Interviewer: What is the target, and where does the binder sit?

Designer: It is an ESAT-6-like protein from an unclassified Bacillus, possibly a single domain. The small helical binder lies along a helical face, where hydrophobic side chains are flanked by polar ones. All structures and binding outcomes here are computed, and none is measured.

Interviewer: The target sequence is: MNKLKVDIAQLEKTASKLTQQAKDCEAIYNQLVTLTGSTGSAWEGEDSLAFVAQIKGPLDDLHKMQSTMKEYAEFLQYSSKTYRDAQQDIIAAAKSL

The starting binder is: NLRELINKLLSAQAENVKDFIKAAIEQVPYPLEHAKKLYEILKEGIEKYAEAVEATGVDEESKKNIEEMRKLLEELKKKIEEAEKKQQ

A model of the two together, with the target as the first chain:
């Protein structure tokens, strides 16, 4: 039981961290999409349409992979919570006989 | 500026990918079919990350991140292969 409780707690911490990291990346990506979707005045110096076009495909692909990872992290949180709730139900049932 | 935002995104994504691969390694063989699919997605994602780094200018931090991602991915592959043998 202690070994199992430690594993659940670690999984929840990991899933929470992955989910937060995904949200932070999504926020930055959305800022990038907004900036690159605008024309003109925000673009100067080293920033060009050719450069943006060159990197947009790989960044979009990474965004899609990150969305998949976020769904997996949310699944881990849901699974850990369900497993913990079932464990608590078993403990409560044992006490009541 | 745009370049700073891109670098911030790439750095955040590298940390997220590395931590996700580590988590996947701990969860093998959960379910093995999903671990195999995740491996292929991460392999392609690391390649796309490397392409984005090349397009924006390679630096030592990005090279280290790519090396760490590939090392972690290889570890995941070994875990999956070990799990496949036990199921046979």
């Amino acid at each position: 039981m202690n070994k199992l409780k430690v594993d659940i707690a670690q999984l929840e911490k990991t899933a929470s961290k992955l989910t937060q990291q995904a949200k932070d990346c999504e926020a930055i990506y959305n800022q990038l999409v907004t900036l690159t979707g605008s024309t003109g005045s925000a673009w100067e110096g080293e920033d060009s349409l050719a450069f943006v076009a060159q990197i947009k495909g790989p960044l979009d692909d990474l965004h899609k992979m990150q969305s998949t990872m976020k769904e997996y992290a949310e699944f881990l949180q849901y699974s850990s919570k369900t497993y913990r709730d079932a464990q608590q139900d078993i403990i409560a049932a044992a006490k009541s006989l | 500026n745009l370049r700073e935002l891109i670098n911030k995104l790439l750095s955040a994504q590298a940390e997220n990918v590395k931590d996700f691969i580590k988590a996947a390694i701990e969860q093998v063989p959960y379910p093995l079919e999903h671990a195999k699919k995740l491996y292929e997605i991460l392999k392609e994602g690391i390649e796309k990350y490397a392409e984005a780094v090349e397009a924006t200018g390679v630096d030592e931090e990005s090279k280290k991140n790519i090396e760490e991602m590939r090392k972690l991915l290889e570890e995941l592959k070994k875990k999956i292969e070990e799990a496949e043998k036990k199921q046979q």

What does the swap G45V do, in the binder's second helix?

Designer: It performs on a par with the start in silico. Glycine only grazes the target's L62 and M65, while valine rests against M65 and M69. The added hydrophobic contact brings no predicted benefit, so glycine stays.

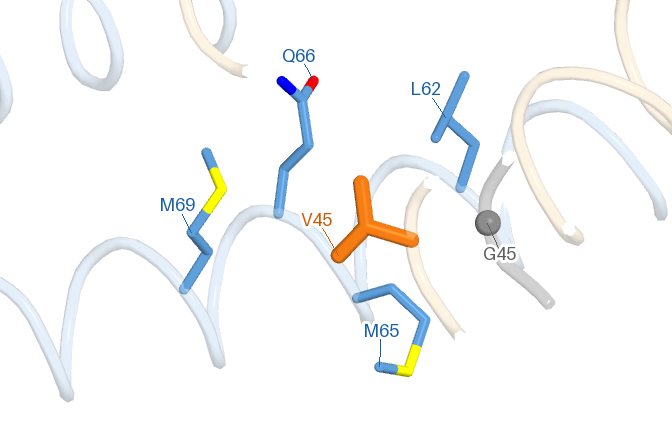
G45V beside target L62, M65 and M69, with the old side chain gray, the new one orange and target residues blue. These views use one predicted model apiece and draw its polar contacts as dashes; the description keeps to bonds found in a majority of the models.

Interviewer: And N16G, in the first helix?

Designer: That design underperforms the start by a wide margin in silico. Asparagine hydrogen-bonds to the target's Q21 and Q66, whereas glycine hardly reaches Q21. Removing the side chain probably leaves a gap, and glycine may also loosen the helix.

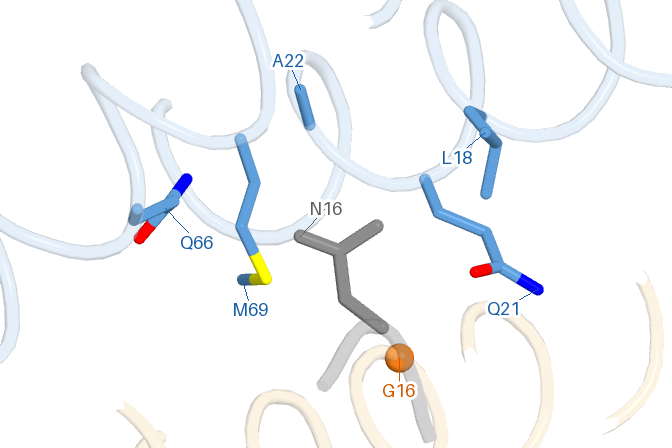
N16G with target Q21, Q66 and M69.

Interviewer: What about L2Y with F20N, both in the first helix?

Designer: Together they match the start in silico and are not kept. Tyrosine retains leucine's contact with target L35 and trades D47 for the aromatic W43 and F51. Asparagine keeps phenylalanine's partners L18 and M69 but loses Y72. A gain might offset a loss, though the pair cannot show that.

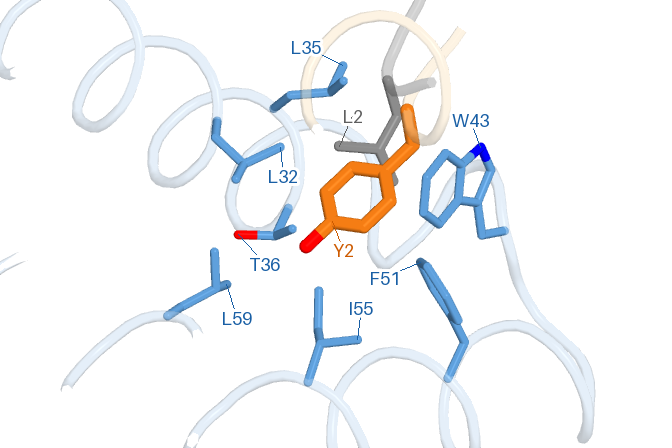
L2Y with target L35, W43 and F51.

Interviewer: How about L2Q alone?

Designer: In silico, it underperforms the start. Glutamine still meets target L35 and contacts W43 in place of D47. An amide may suit that greasy patch less well than leucine, but the contacts give no firm explanation.

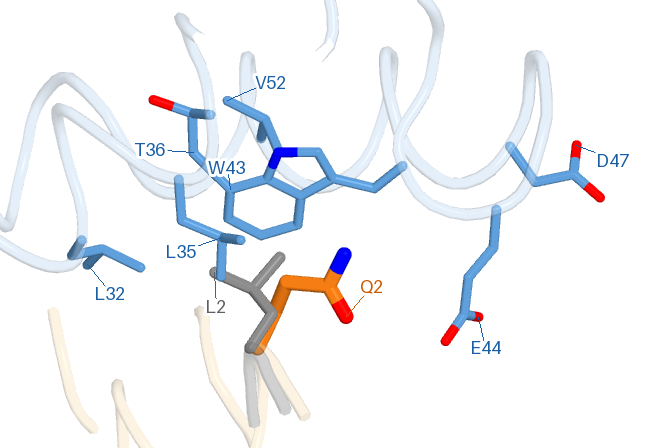
L2Q with target L35, W43 and D47.

Interviewer: What happens with Y30R, in the loop between the first two helices?

Designer: It heavily underperforms the start in silico. The tyrosine has no consistent target contact, and arginine merely brushes the target's F75. The contacts don't explain so large a drop; the tyrosine may support the binder's own shape.

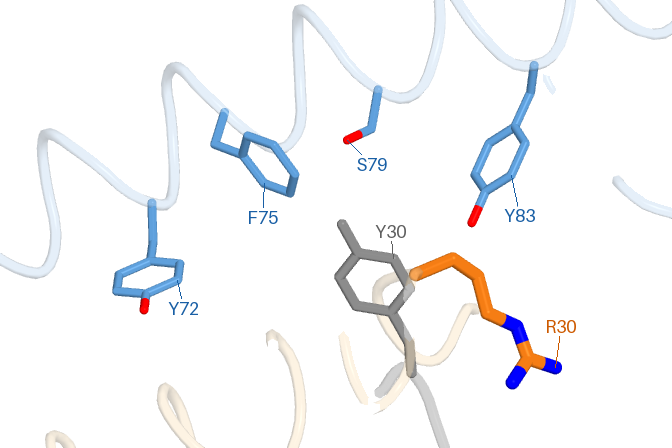
Y30R with target Y72, F75 and Y83.

Interviewer: And A55L, in the second helix?

Designer: This one outperforms the start in silico and becomes the best design so far. Alanine only skims the target's F51, Q54 and I55, while leucine settles against Q54 and I55. The longer hydrophobic side chain plausibly fills spare room. Binder E51 also gains contact with target P58, although binder T56 loses I55.

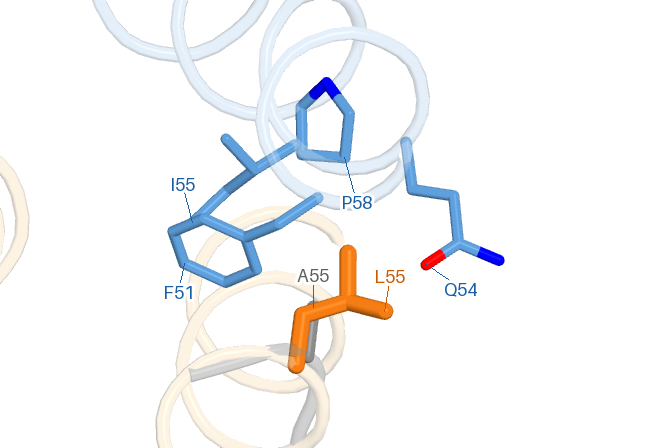
A55L with target F51, Q54, I55 and P58.

Interviewer: With L55 in place, what does A12I do in the first helix?

Designer: It underperforms the best design so far in silico. Alanine sits lightly by the target's C25 and I28; isoleucine presses against D24 and C25. A branched hydrophobic group beside an aspartate may be an awkward fit, and binder D19 also loses some contact with target Q21.

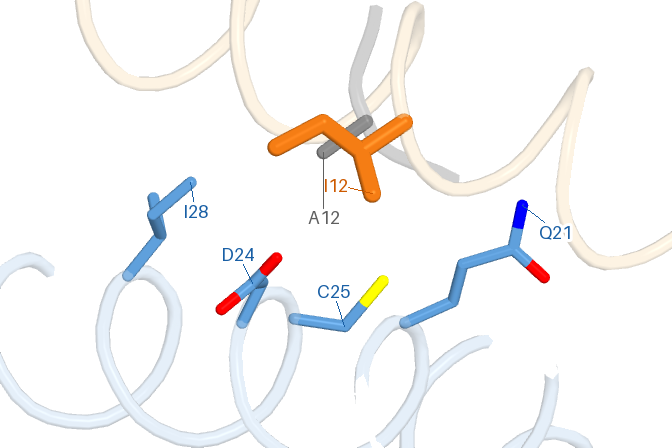
A12I with target D24, C25 and I28.

Interviewer: And L10I, in the same helix?

Designer: In silico it underperforms the best design so far severely. Leucine makes only glancing contact with target L59 and L62, and with isoleucine no reliable bound arrangement emerges. Branching close to the backbone might disturb the helix or its fit within the binder, but there are no trustworthy new contacts to interpret.

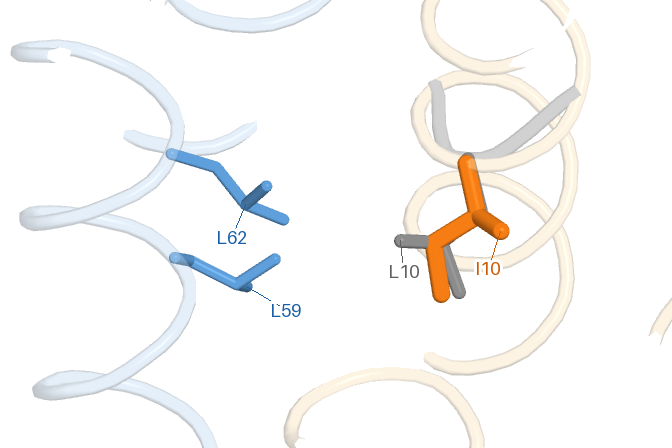
L10I with target L59 and L62.

Interviewer: What comes of K48M with L55F, both in the second helix?

Designer: The pair greatly underperforms the best design so far in silico. Methionine stays against target D61 but, being uncharged, gives up lysine's salt bridge, and it loses L62 too. Phenylalanine keeps leucine's contacts with Q54 and I55 and adds P58. The missing charge, the bulkier ring or both could be responsible.

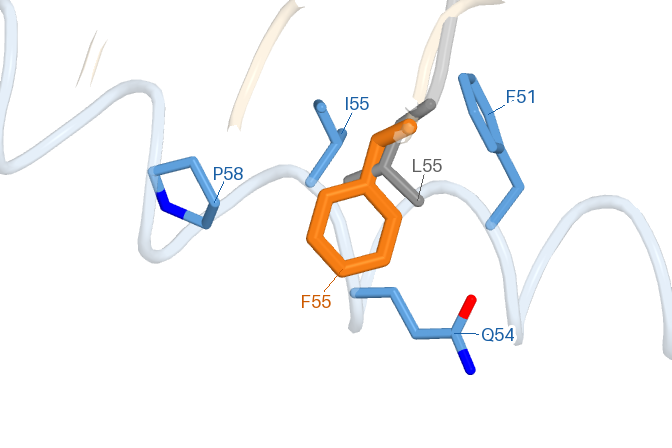
L55F with target Q54, I55 and P58.

Interviewer: How about R3K with E15S, in the first helix?

Designer: That combination underperforms the best design so far in silico. Lysine lies against target F51 as arginine does, and serine, like glutamate, scarcely touches Q21. Elsewhere, binder Y49 loses target L62 while binder P31 and H34 gain F75. These shifts offer no clear cause, and neither swap can be singled out.

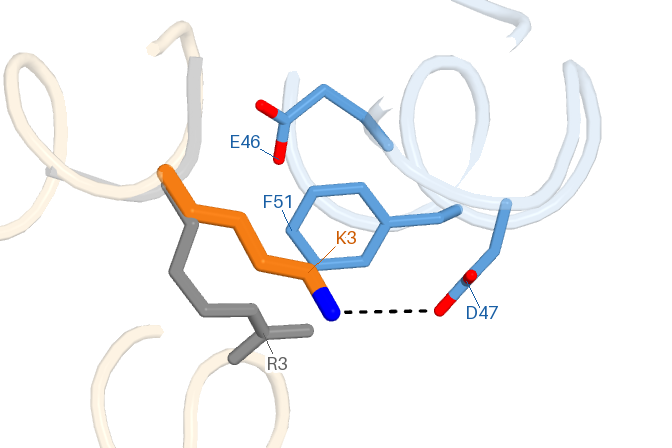
R3K with target E46, D47 and F51.

Interviewer: And L55S?

Designer: Serine underperforms leucine in silico. It replaces leucine's side-chain contacts at target Q54 and I55 with a backbone hydrogen bond to Q54 and a contact with P58. Binder E51 also comes near the like-charged target D61. As with alanine, a small side chain seems to leave I55 poorly covered.

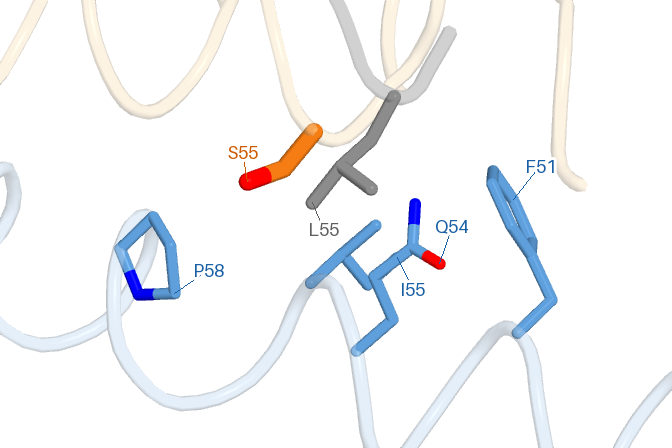
L55S with target Q54, I55 and P58.

Interviewer: What does P29I do, in the loop?

Designer: It runs level with the best design so far in silico. Proline rests on the target's Y72, whereas isoleucine meets L11 and Y83, and binder H34 and L38 pick up Y72. This looks like an even exchange of hydrophobic contacts, and proline stays.

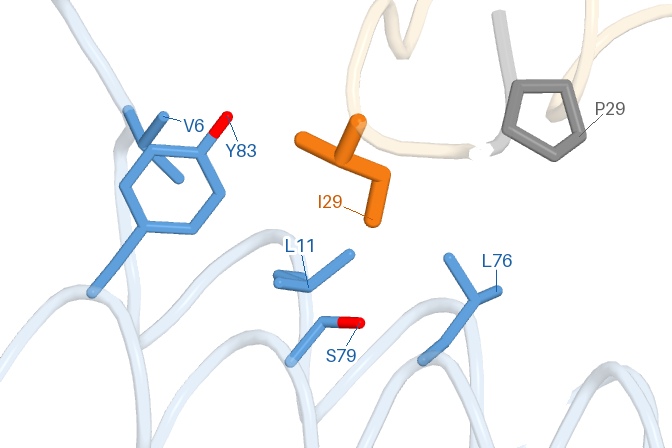
P29I, with the old binder overlaid on the new pose, beside target L11, L76 and Y83.

Interviewer: What about N16F with A24V, in the first helix?

Designer: Together they outperform the best design so far in silico, and both are carried forward. Phenylalanine gives up asparagine's hydrogen bonds but keeps contact with target Q21, Q66 and M69, and extends to L18, A22 and C25. Valine reaches target Y72, where alanine has no lasting contact. Burying more hydrophobic surface probably helps, though the credit cannot be divided between the swaps.

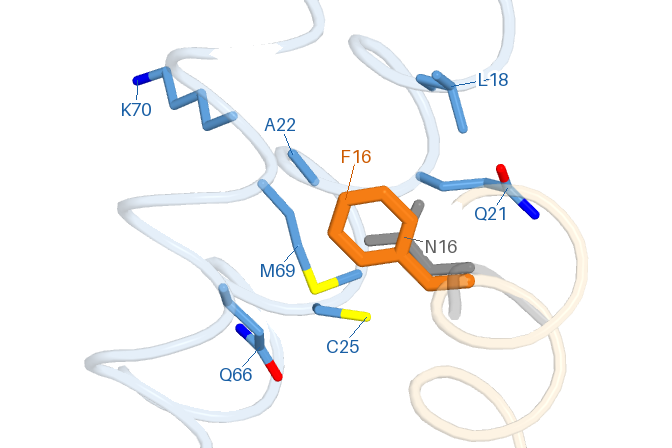
N16F with target L18, Q21, A22, C25, Q66 and M69.

Interviewer: From there, what does H34K do in the second helix?

Designer: It ties with the best design so far in silico. Histidine leans on the target's Y72, and lysine reaches both Y72 and F75. Its long carbon chain can lie along aromatic rings, but with no predicted gain, histidine stays.

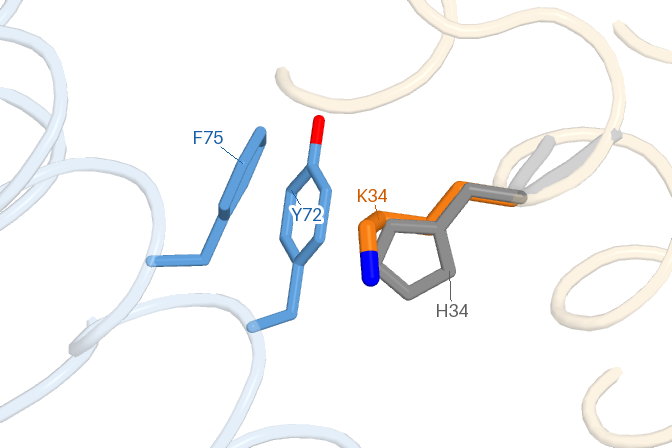
H34K with target Y72 and F75.

Interviewer: And H34K together with A52G, further along that helix?

Designer: This design underperforms the best design so far in silico. Lysine again spans target Y72 and F75. Alanine lightly touches I55, P58 and L59, while glycine brushes only I55 and P58. Since H34K alone is neutral, suspicion falls on the glycine.

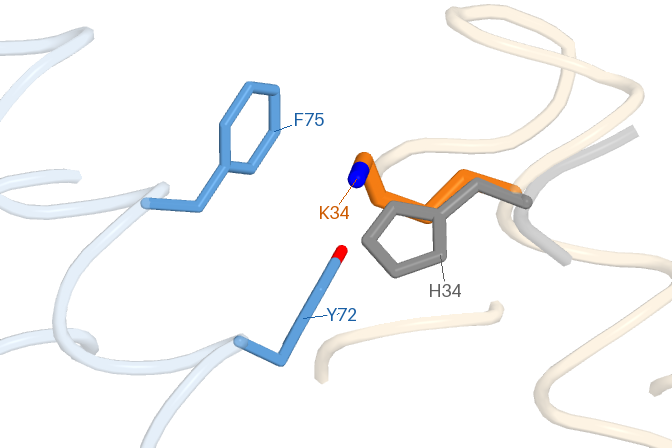
H34K with target Y72 and F75.

Interviewer: How does I6N with Q13E fare, in the first helix?

Designer: In silico, the pair underperforms the best design so far. Isoleucine nestles among target L32, F51 and I55, and the polar asparagine keeps only F51. Glutamine contacts L62 and hydrogen-bonds to Q66, while glutamate loses both and meets C25. Either the reduced hydrophobic cover or the new charge could be costly.

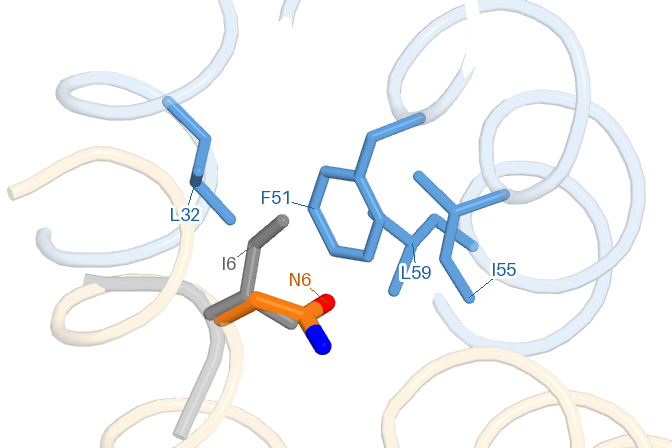
I6N with target L32, F51 and I55.

Interviewer: And I6V by itself?

Designer: Valine performs about as well as isoleucine in silico. It holds target L32 and F51 but lets go of I55, while binder L9 gains target L59. A smaller hydrophobic side chain appears tolerable here, though the swap is not kept.

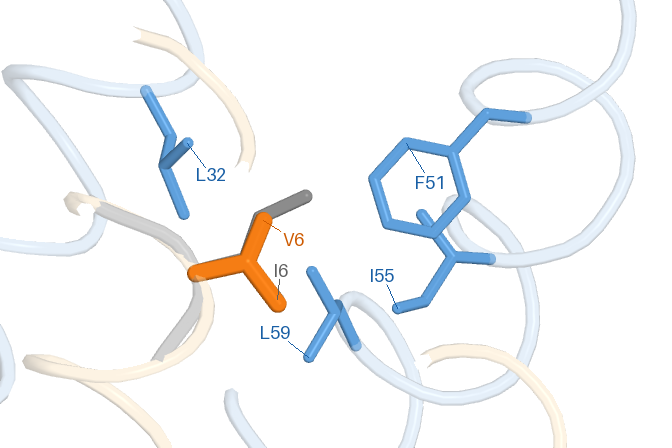
I6V with target L32, F51, I55 and L59.

Interviewer: What about A52G alone?

Designer: It underperforms the best design so far in silico. The faint contact with target L59 disappears, and binder E51 loses target P58. Alanine favors helices far more than glycine does, so it may steady this stretch. This swap could also account for the drop when paired with H34K.

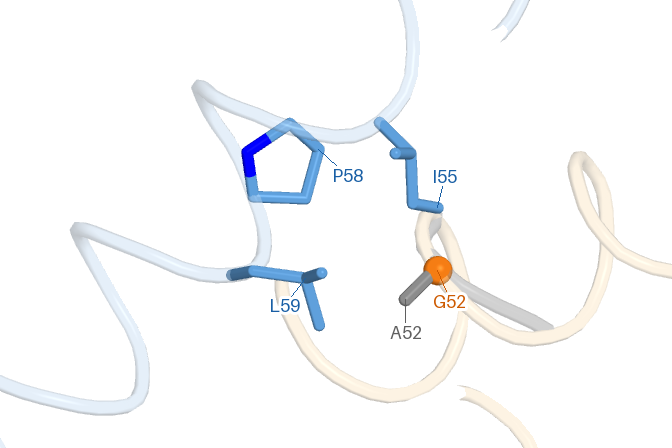
A52G with target I55, P58 and L59.

Interviewer: And L2D, at the start of the first helix?

Designer: There is no real change in silico, and leucine stays. Leucine contacts target L35 and F51, while aspartate moves to W43 and D47, despite sharing D47's negative charge. The contacts don't explain that tolerance. Glutamine underperforms here in the starting binder, but this result argues against a strict need for a hydrophobic residue.

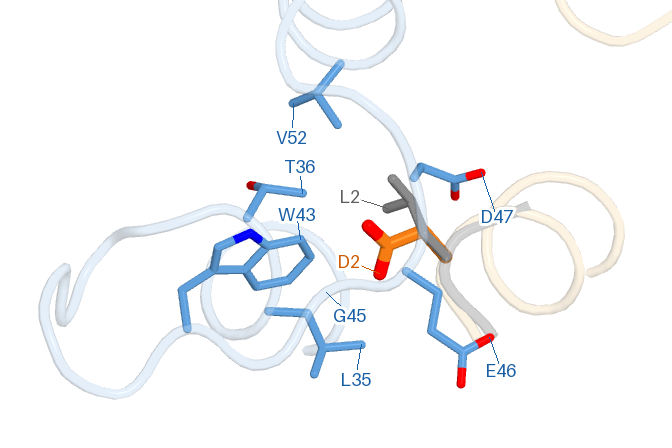
L2D with target L35, W43 and D47.

Interviewer: Which design comes out best overall?

Designer: The one carrying A55L, N16F and A24V, which outperforms the start in silico and has a confidently predicted interface. Its sequence is: NLRELINKLLSAQAEFVKDFIKAVIEQVPYPLEHAKKLYEILKEGIEKYAEAVELTGVDEESKKNIEEMRKLLEELKKKIEEAEKKQQ

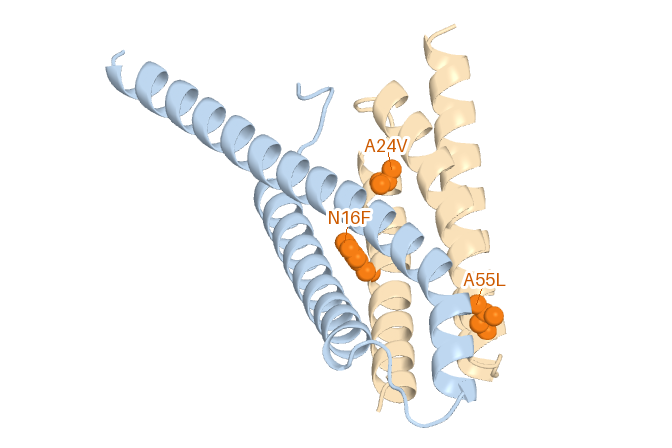
The whole final complex, with the target pale blue, the binder pale orange and side chains that differ from the start as orange spheres.

Interviewer: So what does this target want from a binder?

Designer: The predictions favor hydrophobic side chains fitted along its helices. Binder L5 and L9 cover the area around target L32, with isoleucine or valine at position 6 reaching F51. Binder F16 and F20 cover target L18 and M69, and V24 meets Y72, with F16 and V24 supported as a pair. At binder position 55, leucine is favored over alanine or serine for covering target I55.

Polar contacts accompany that core: binder R3, D19 and K48 form salt bridges with target D47, K17 and D61, and binder Q13 hydrogen-bonds to target Q66. Their individual worth is unresolved.

The predictions disfavor glycine at binder positions 16 and 52, isoleucine at 10 and 12, glutamine at 2 and arginine at 30, as well as the pairs K48M with L55F, R3K with E15S, and I6N with Q13E. Extra contact at 34 or 45 brings no predicted gain, while L10, Y30 and A52 are best preserved even though they make little or no contact with the target.